# Reshaping a minibinder for a Cyclobacterium putative endonuclease

The target is a putative endonuclease from Cyclobacterium.

Target sequence: MFTVYVLYSEKFNKIYIGFTSDLEKRLISHNELGKKGWTIKFRPWNVIHTEKFESKKEAMDREKYLKTGILLHKLF

Starting binder: MNIEVHSEENDQYVMIPPNGSSEEVREAIRLIDEFIEEQRRKGNEDAVIGLRIIKALLQILLALAEERERRQQ

Modelled complex:
Amino acid sequence: MFTVYVLYSEKFNKIYIGFTSDLEKRLISHNELGKKGWTIKFRPWNVIHTEKFESKKEAMDREKYLKTGILLHKLF
Amino acid sequence: MNIEVHSEENDQYVMIPPNGSSEEVREAIRLIDEFIEEQRRKGNEDAVIGLRIIKALLQILLALAEERERRQQ
């Protein structure tokens, strides 16, 4: 199981796209507890999009959908 | 412009500015492709799947950047 997530720093106008097996732990690291890495410079971060996948088939189906461009006006 | 691609054992990520140019987004896509190939060589199938989804999102951003640039001509 894994999650693709998109963060937005409104204060610094930055977008971060990441991939993790534990989104809750990763978000706490980005916003609160992490002590190194690029994202600590641009806190706070808001989650603006997440996609969670339980299987490789679901992820591949989602990739096909994203490539059609149908979400262009919904995501951005 | 700040485009960074980082790898940790269970986490992969890329950063782009939200109003980046189409050239900046294309560079991010090229870097992601190199990273995907590296993970394939290591046998990290879950990482490859995650990175391909990130790439698909970058391709959407590219299409938006290109459309924005056409309207500004």
């Amino acid at each position: 199981m894994f999650t693709v997530y998109v963060l937005y720093s409104e204060k610094f106008n930055k977008i971060y796209i990441g991939f993790t097996s534990d989104l809750e732990k990763r978000l706490i690291s980005h916003n609160e507890l992490g002590k190194k890495g690029w994202t600590i410079k641009f806190r706070p971060w808001n989650v603006i999009h997440t996609e969670k996948f339980e299987s490789k088939k679901e992820a591949m189906d989602r990739e096909k959908y994203l490539k059609t461009g149908i979400l262009l006006h919904k995501l951005f | 412009m700040n485009i960074e691609v980082h790898s940790e054992e269970n986490d992969q990520y890329v950063m782009i500015p939200p109003n980046g140019s189409s050239e900046e987004v294309r560079e991010a896509i090229r870097l992601i492709d190199e990273f995907i190939e590296e993970q394939r060589r290591k046998g990290n199938e879950d990482a490859v799947i995650g990175l391909r989804i990130i790439k698909a999102l970058l391709q959407i951003l590219l299409a938006l950047a290109e459309e924005r640039e056409r309207r500004q001509q």

Every structure and every verdict on binding here comes from prediction, with nothing measured.

## Trial 1: G20A + E23K + A63L

There is reason to expect that G20A + E23K + A63L makes binding neither stronger nor weaker. The replacements fall in a binder loop, helix 1 and helix 2, respectively. Neither design docks convincingly, so there are no contacts to interpret, and the starting binder remains the incumbent.

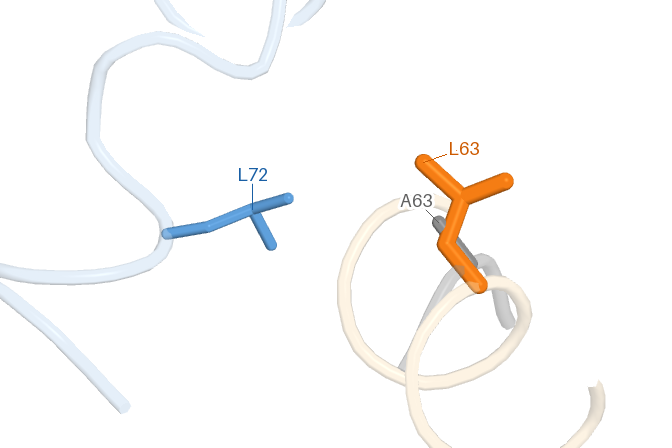
Binder A63L near target L72, with the old side chain gray, the new one orange and target residues blue. Only one of the repeated predictions is pictured each time, with dashes for its possible hydrogen bonds; the text goes by what most predictions agree on, which may be fewer bonds.

## Trial 2: Y13R + I16E + L61M

With Y13R + I16E + L61M in place, predicted binding is weaker than for the incumbent. Two hydrophobic side chains on binder strand 2 become charged, alongside a mild change in helix 2. Without a reliable placement, the cause stays open.

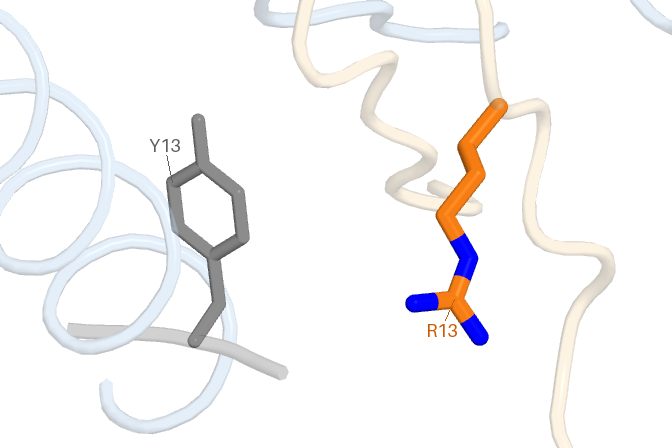
Binder Y13R, with the old binder superposed on the new pose.

## Trial 3: R52G + L61D

The predicted effect of R52G + L61D on binding, judged against the incumbent, is a reduction. Glycine and aspartate are poor helix formers and might unsettle binder helix 2, but there is no trustworthy interface to check.

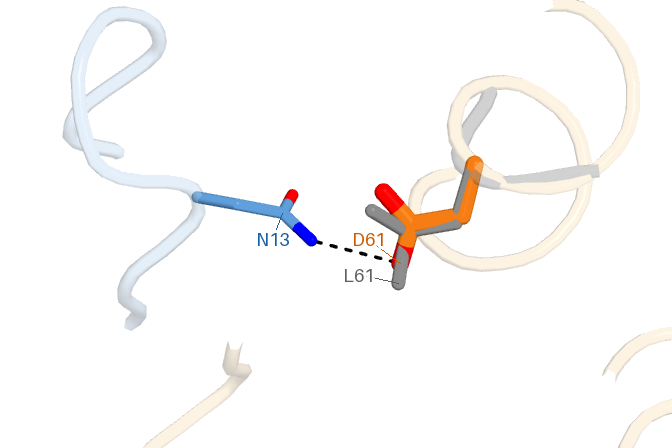
Binder L61D near target N13, with the old binder superposed on the new pose.

## Trial 4: D11Y + Y13R + R52Y

D11Y + Y13R + R52Y likely disfavors complex formation in the model. Charged and aromatic groups are redistributed over binder strand 2 and helix 2, yet the docking remains too uncertain to explain the loss. The starting binder stays.

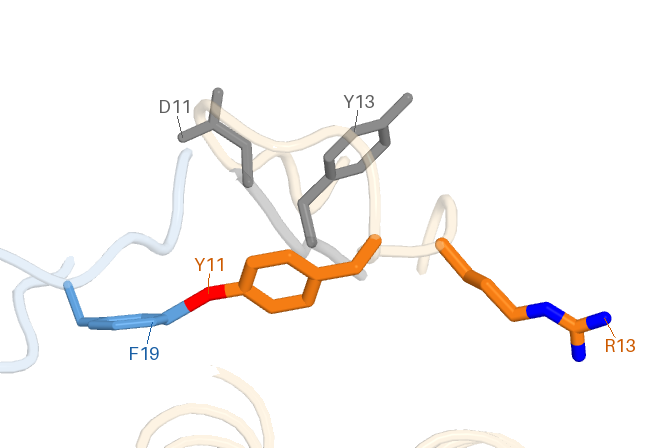
Binder D11Y + Y13R near target F19, with the old binder superposed on the new pose.

## Trial 5: M15A + L64M

We can expect M15A + L64M to leave binding about where it is. Binder strand 2 loses some hydrophobic bulk and helix 2 gains a more flexible side chain. No definite binding mode emerges, and neither replacement is kept.

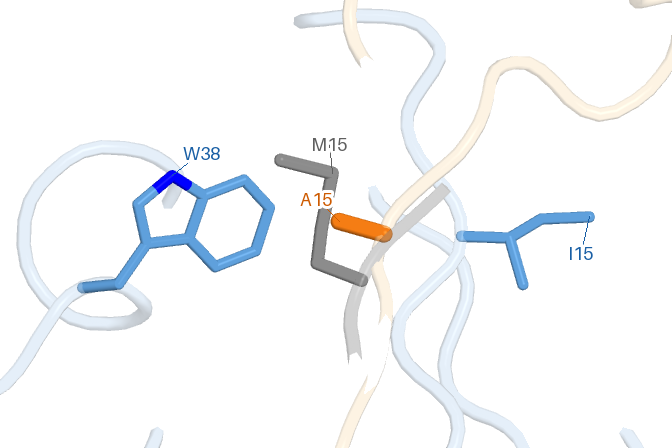
Binder M15A beside target I15 and W38.

## Trial 6: D11E + P18A

With D11E + P18A in place, predicted binding is far stronger than for the incumbent. Where the placement was uncertain, there is now a readable interface. Binder E11, on strand 2, forms a salt bridge with target R26. In the following loop, binder A18 rests against target Y8, N13 and I15 and makes a backbone hydrogen bond with that asparagine.

Glutamate reaches one methylene farther than aspartate, while removing proline frees the backbone and restores an amide hydrogen. Together they plausibly secure both ends of strand 2 along the target's strand, though their shares cannot be separated here. This design becomes the incumbent.

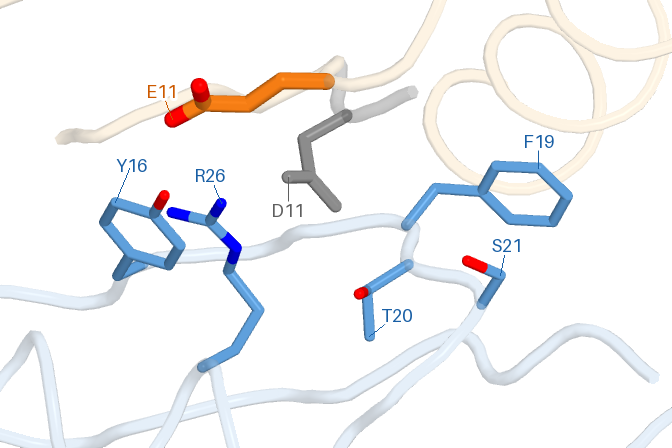
Binder D11E among target Y16, F19, T20, S21 and R26.

## Trial 7: R52H + I54L

Judged against the incumbent, the computed effect of R52H + I54L is a large reduction in binding. On binder helix 2, R52 pairs with target E63 and I54 lies against target I17 and G18; after the replacements, the binder no longer docks reliably. Histidine is shorter and mostly neutral, so it probably cannot sustain the salt bridge, although leucine's different branching may also matter.

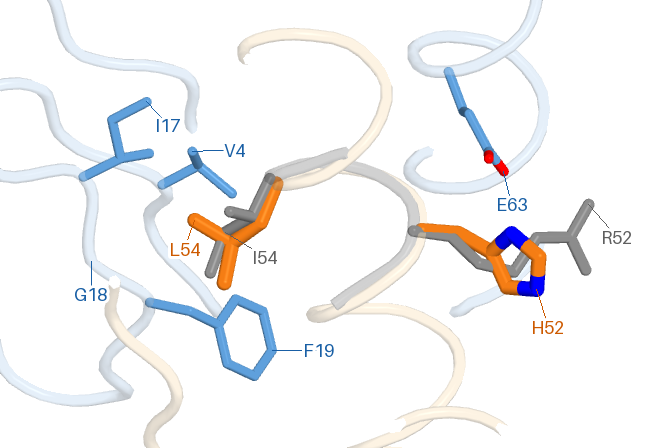
Binder R52H + I54L with target V4, I17, G18, F19 and E63.

## Trial 8: V14F + I16L

V14F + I16L is predicted to disfavor complex formation. Both strand 2 positions keep their backbone hydrogen bonds, to target I17 and I15 respectively. Binder L16 gains packing against target I15, but F14 loses the valine's packing against target I17, and binder I53 shifts from target A59 to E63. The side chains seem to fit less well despite intact strand pairing.

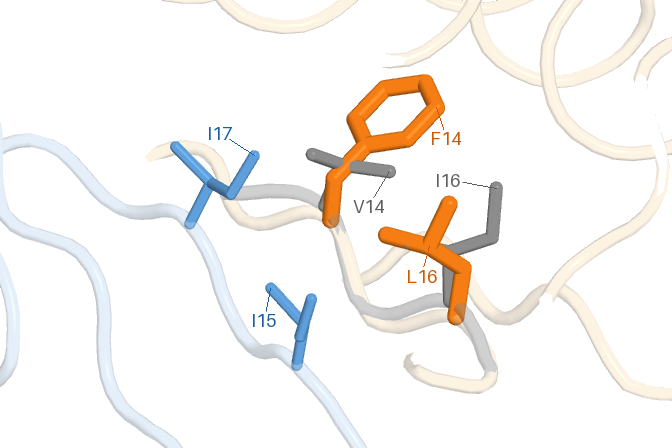
Binder V14F + I16L opposite target I15 and I17.

## Trial 9: Q12G

There is reason to expect that Q12G makes binding stronger. This strand 2 position gives up side-chain contact with target F19 but retains the backbone hydrogen bond to it. Binder N10 gains a backbone hydrogen bond with target S21, and binder E11 settles against target T20. On helix 2, I49 gains target A59 while L61 loses target F76.

Glycine probably lets the strand lie closer and extend its pairing, which would outweigh the lost packing. Q12G is carried forward.

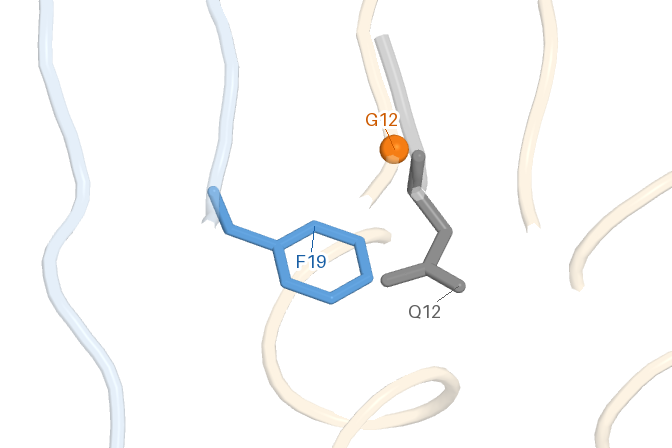
Binder Q12G beside target F19.

## Trial 10: G12V + I53F + E67D

With G12V + I53F + E67D, modelled binding is far weaker than for the incumbent. Binder V12 keeps its backbone bond to target F19, but the bond from binder N10 to target S21 disappears. On helix 2, the new phenylalanine leaves target F2 and A59 for E51, R62, E63 and L66, and the shorter binder D67 loses touch with target F76. Any of the three could contribute.

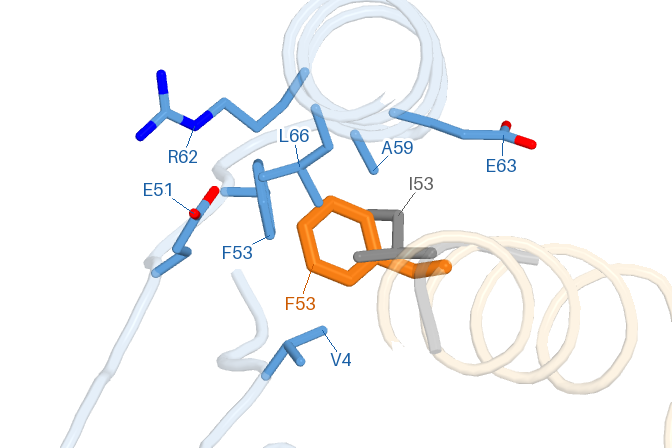
Binder I53F among target V4, E51, F53, A59, R62, E63 and L66.

## Trial 11: E4I + I49V + I53Y

The expected effect of E4I + I49V + I53Y is a reduction in binding. Binder position 4, on strand 1, still touches target W38, while the smaller V49 loses target A59. Binder Y53 lies much as the phenylalanine does and adds a hydrogen bond to target E51, again abandoning target F2 and A59. The added bond apparently does not repay the lost hydrophobic fit.

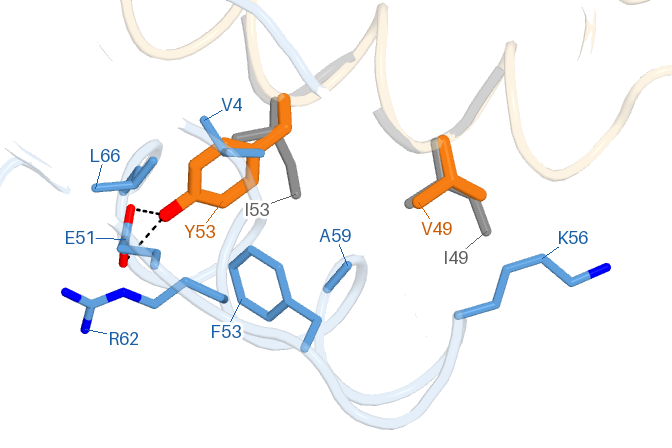
Binder I49V + I53Y with target V4, E51, F53, K56, A59, R62 and L66.

## Trial 12: E45D + L51V + I53F

E45D + L51V + I53F is predicted to disfavor complex formation strongly. All three lie on binder helix 2. D45 only grazes target K56, losing the glutamate's salt bridge, while V51 still meets target F19. The ring at binder position 53 again forgoes target F2 and A59, and the backbone bond to target S21 is lost. Aromatics here look suspect, although none is tested alone.

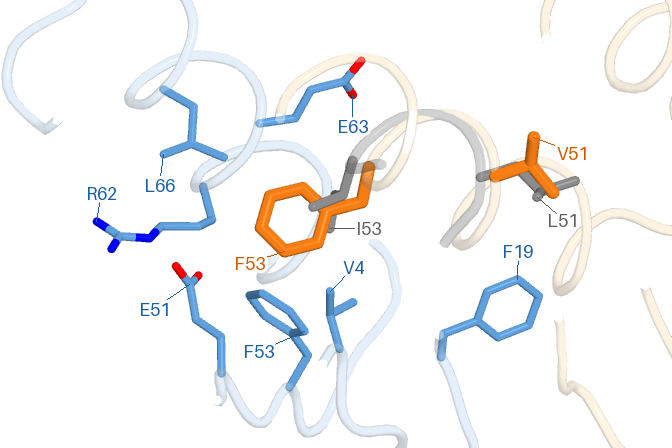
Binder L51V + I53F with target V4, F19, E51, F53, R62, E63 and L66.

## Trial 13: E4K + Y13G + L57W

We can expect E4K + Y13G + L57W to strengthen binding. On helix 2, L57 touches target I17 and L66; tryptophan gives up the former, keeps the latter, reaches target L71 and hydrogen-bonds to target E51. An indole suits such a site, offering a broad hydrophobic face and an NH donor.

Y13G removes a ring that contacts target Y16 and W38. Binder H6 appears to take over, hydrogen-bonding to target Y16 and R26 and leaning on W38, which binder position 4 still touches as lysine. The credit cannot be divided, and all three replacements enter the incumbent.

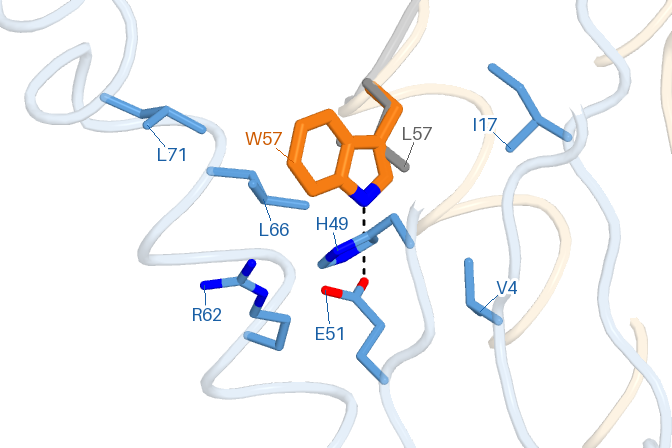
Binder L57W among target V4, I17, H49, E51, R62, L66 and L71.

## Trial 14: N10T + G50W + W57V

With N10T + G50W + W57V in place, predicted binding is far weaker than for the incumbent. Binder loop residue T10 preserves the backbone bond to target S21. V57 loses target E51 and L71 and only brushes I17 and L66.

Binder W50 presses on target F2, F19, F53 and A59, where glycine makes little contact, and the salt bridge to target K56 passes from binder E45 to D46. Helix 2 may be both wedged outward at position 50 and underpacked at 57.

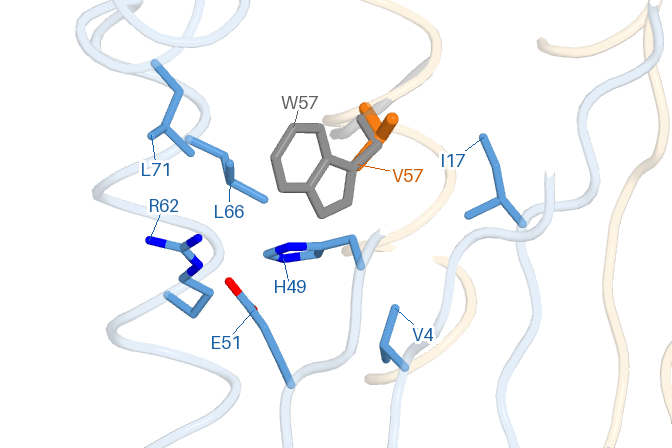
Binder W57V with target V4, I17, H49, E51, R62, L66 and L71.

## Trial 15: D46F + I54Y

The computed effect of D46F + I54Y, judged against the incumbent, is a large reduction in binding. On helix 2, D46 contacts target M1 and F2, and I54 sits against target I17 and G18. The variant has no dependable placement. Tyrosine may be too large to fit against the target strand, but D46F could also be responsible.

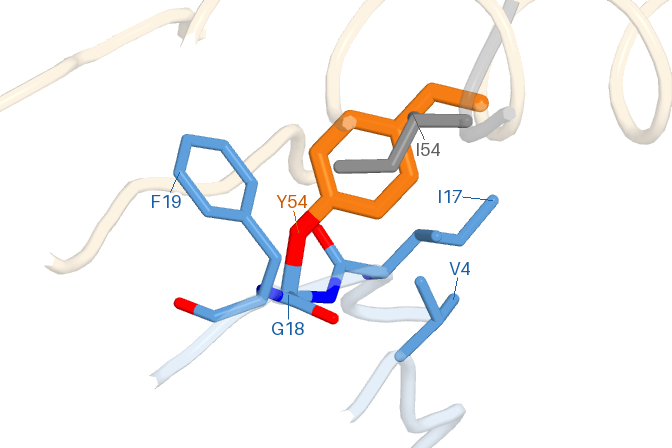
Binder I54Y beside target V4, I17, G18 and F19.

## Trial 16: E11G

E11G likely disfavors complex formation, according to the prediction. Binder position 11 loses its salt bridge to target R26 and now only skims target F19 and T20. Binder E8 picks up that arginine, apparently without fully compensating, and binder L64 loses target L72 and F76. This lone replacement supports a role for the glutamate, so the incumbent stands.

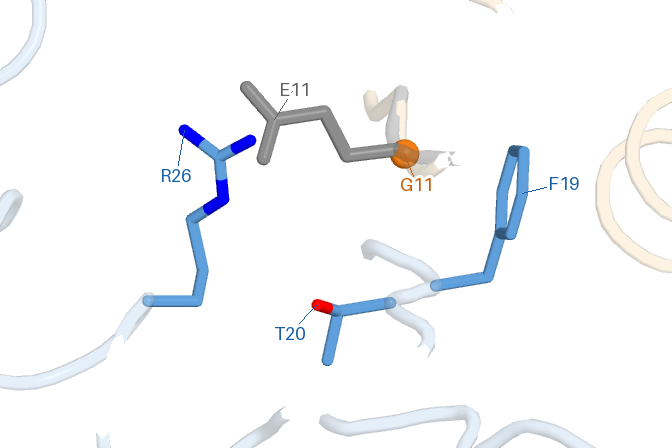
Binder E11G near target F19, T20 and R26.

## What the target wants

The best design carries E4K + D11E + Q12G + Y13G + P18A + L57W. It has a confidently modelled interface and is predicted to bind far better than the start.

Final binder: MNIKVHSEENEGGVMIPANGSSEEVREAIRLIDEFIEEQRRKGNEDAVIGLRIIKAWLQILLALAEERERRQQ

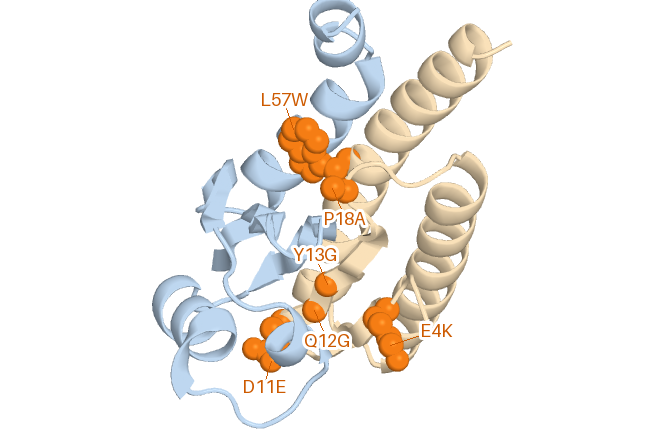
The final complex, with the target pale blue, the binder pale orange and side chains that differ from the start as orange spheres.

The predictions favor a binder strand and flanking loops whose backbone pairs with target N13, I15, I17, F19 and S21. On the binder, that goes with glutamate at 11 for target R26, glycine at 12, compact branched residues at 14 and 16, and alanine at 18. With glycine at 13, binder K4, H6 and M15 cover target W38.

On helix 2, they favor binder E45 and R52 opposite target K56 and E63, isoleucines at 49, 53 and 54, and tryptophan at 57 for target E51, L66 and L71. Binder L64 and E67 extend the interface to target F76.

The predictions argue against stripping the side chain from binder position 11. More tentatively, since these replacements come in groups, they discourage shortening the helix's salt-bridging residues, shrinking position 57, or placing aromatic rings at 14, 46, 50, 53 or 54.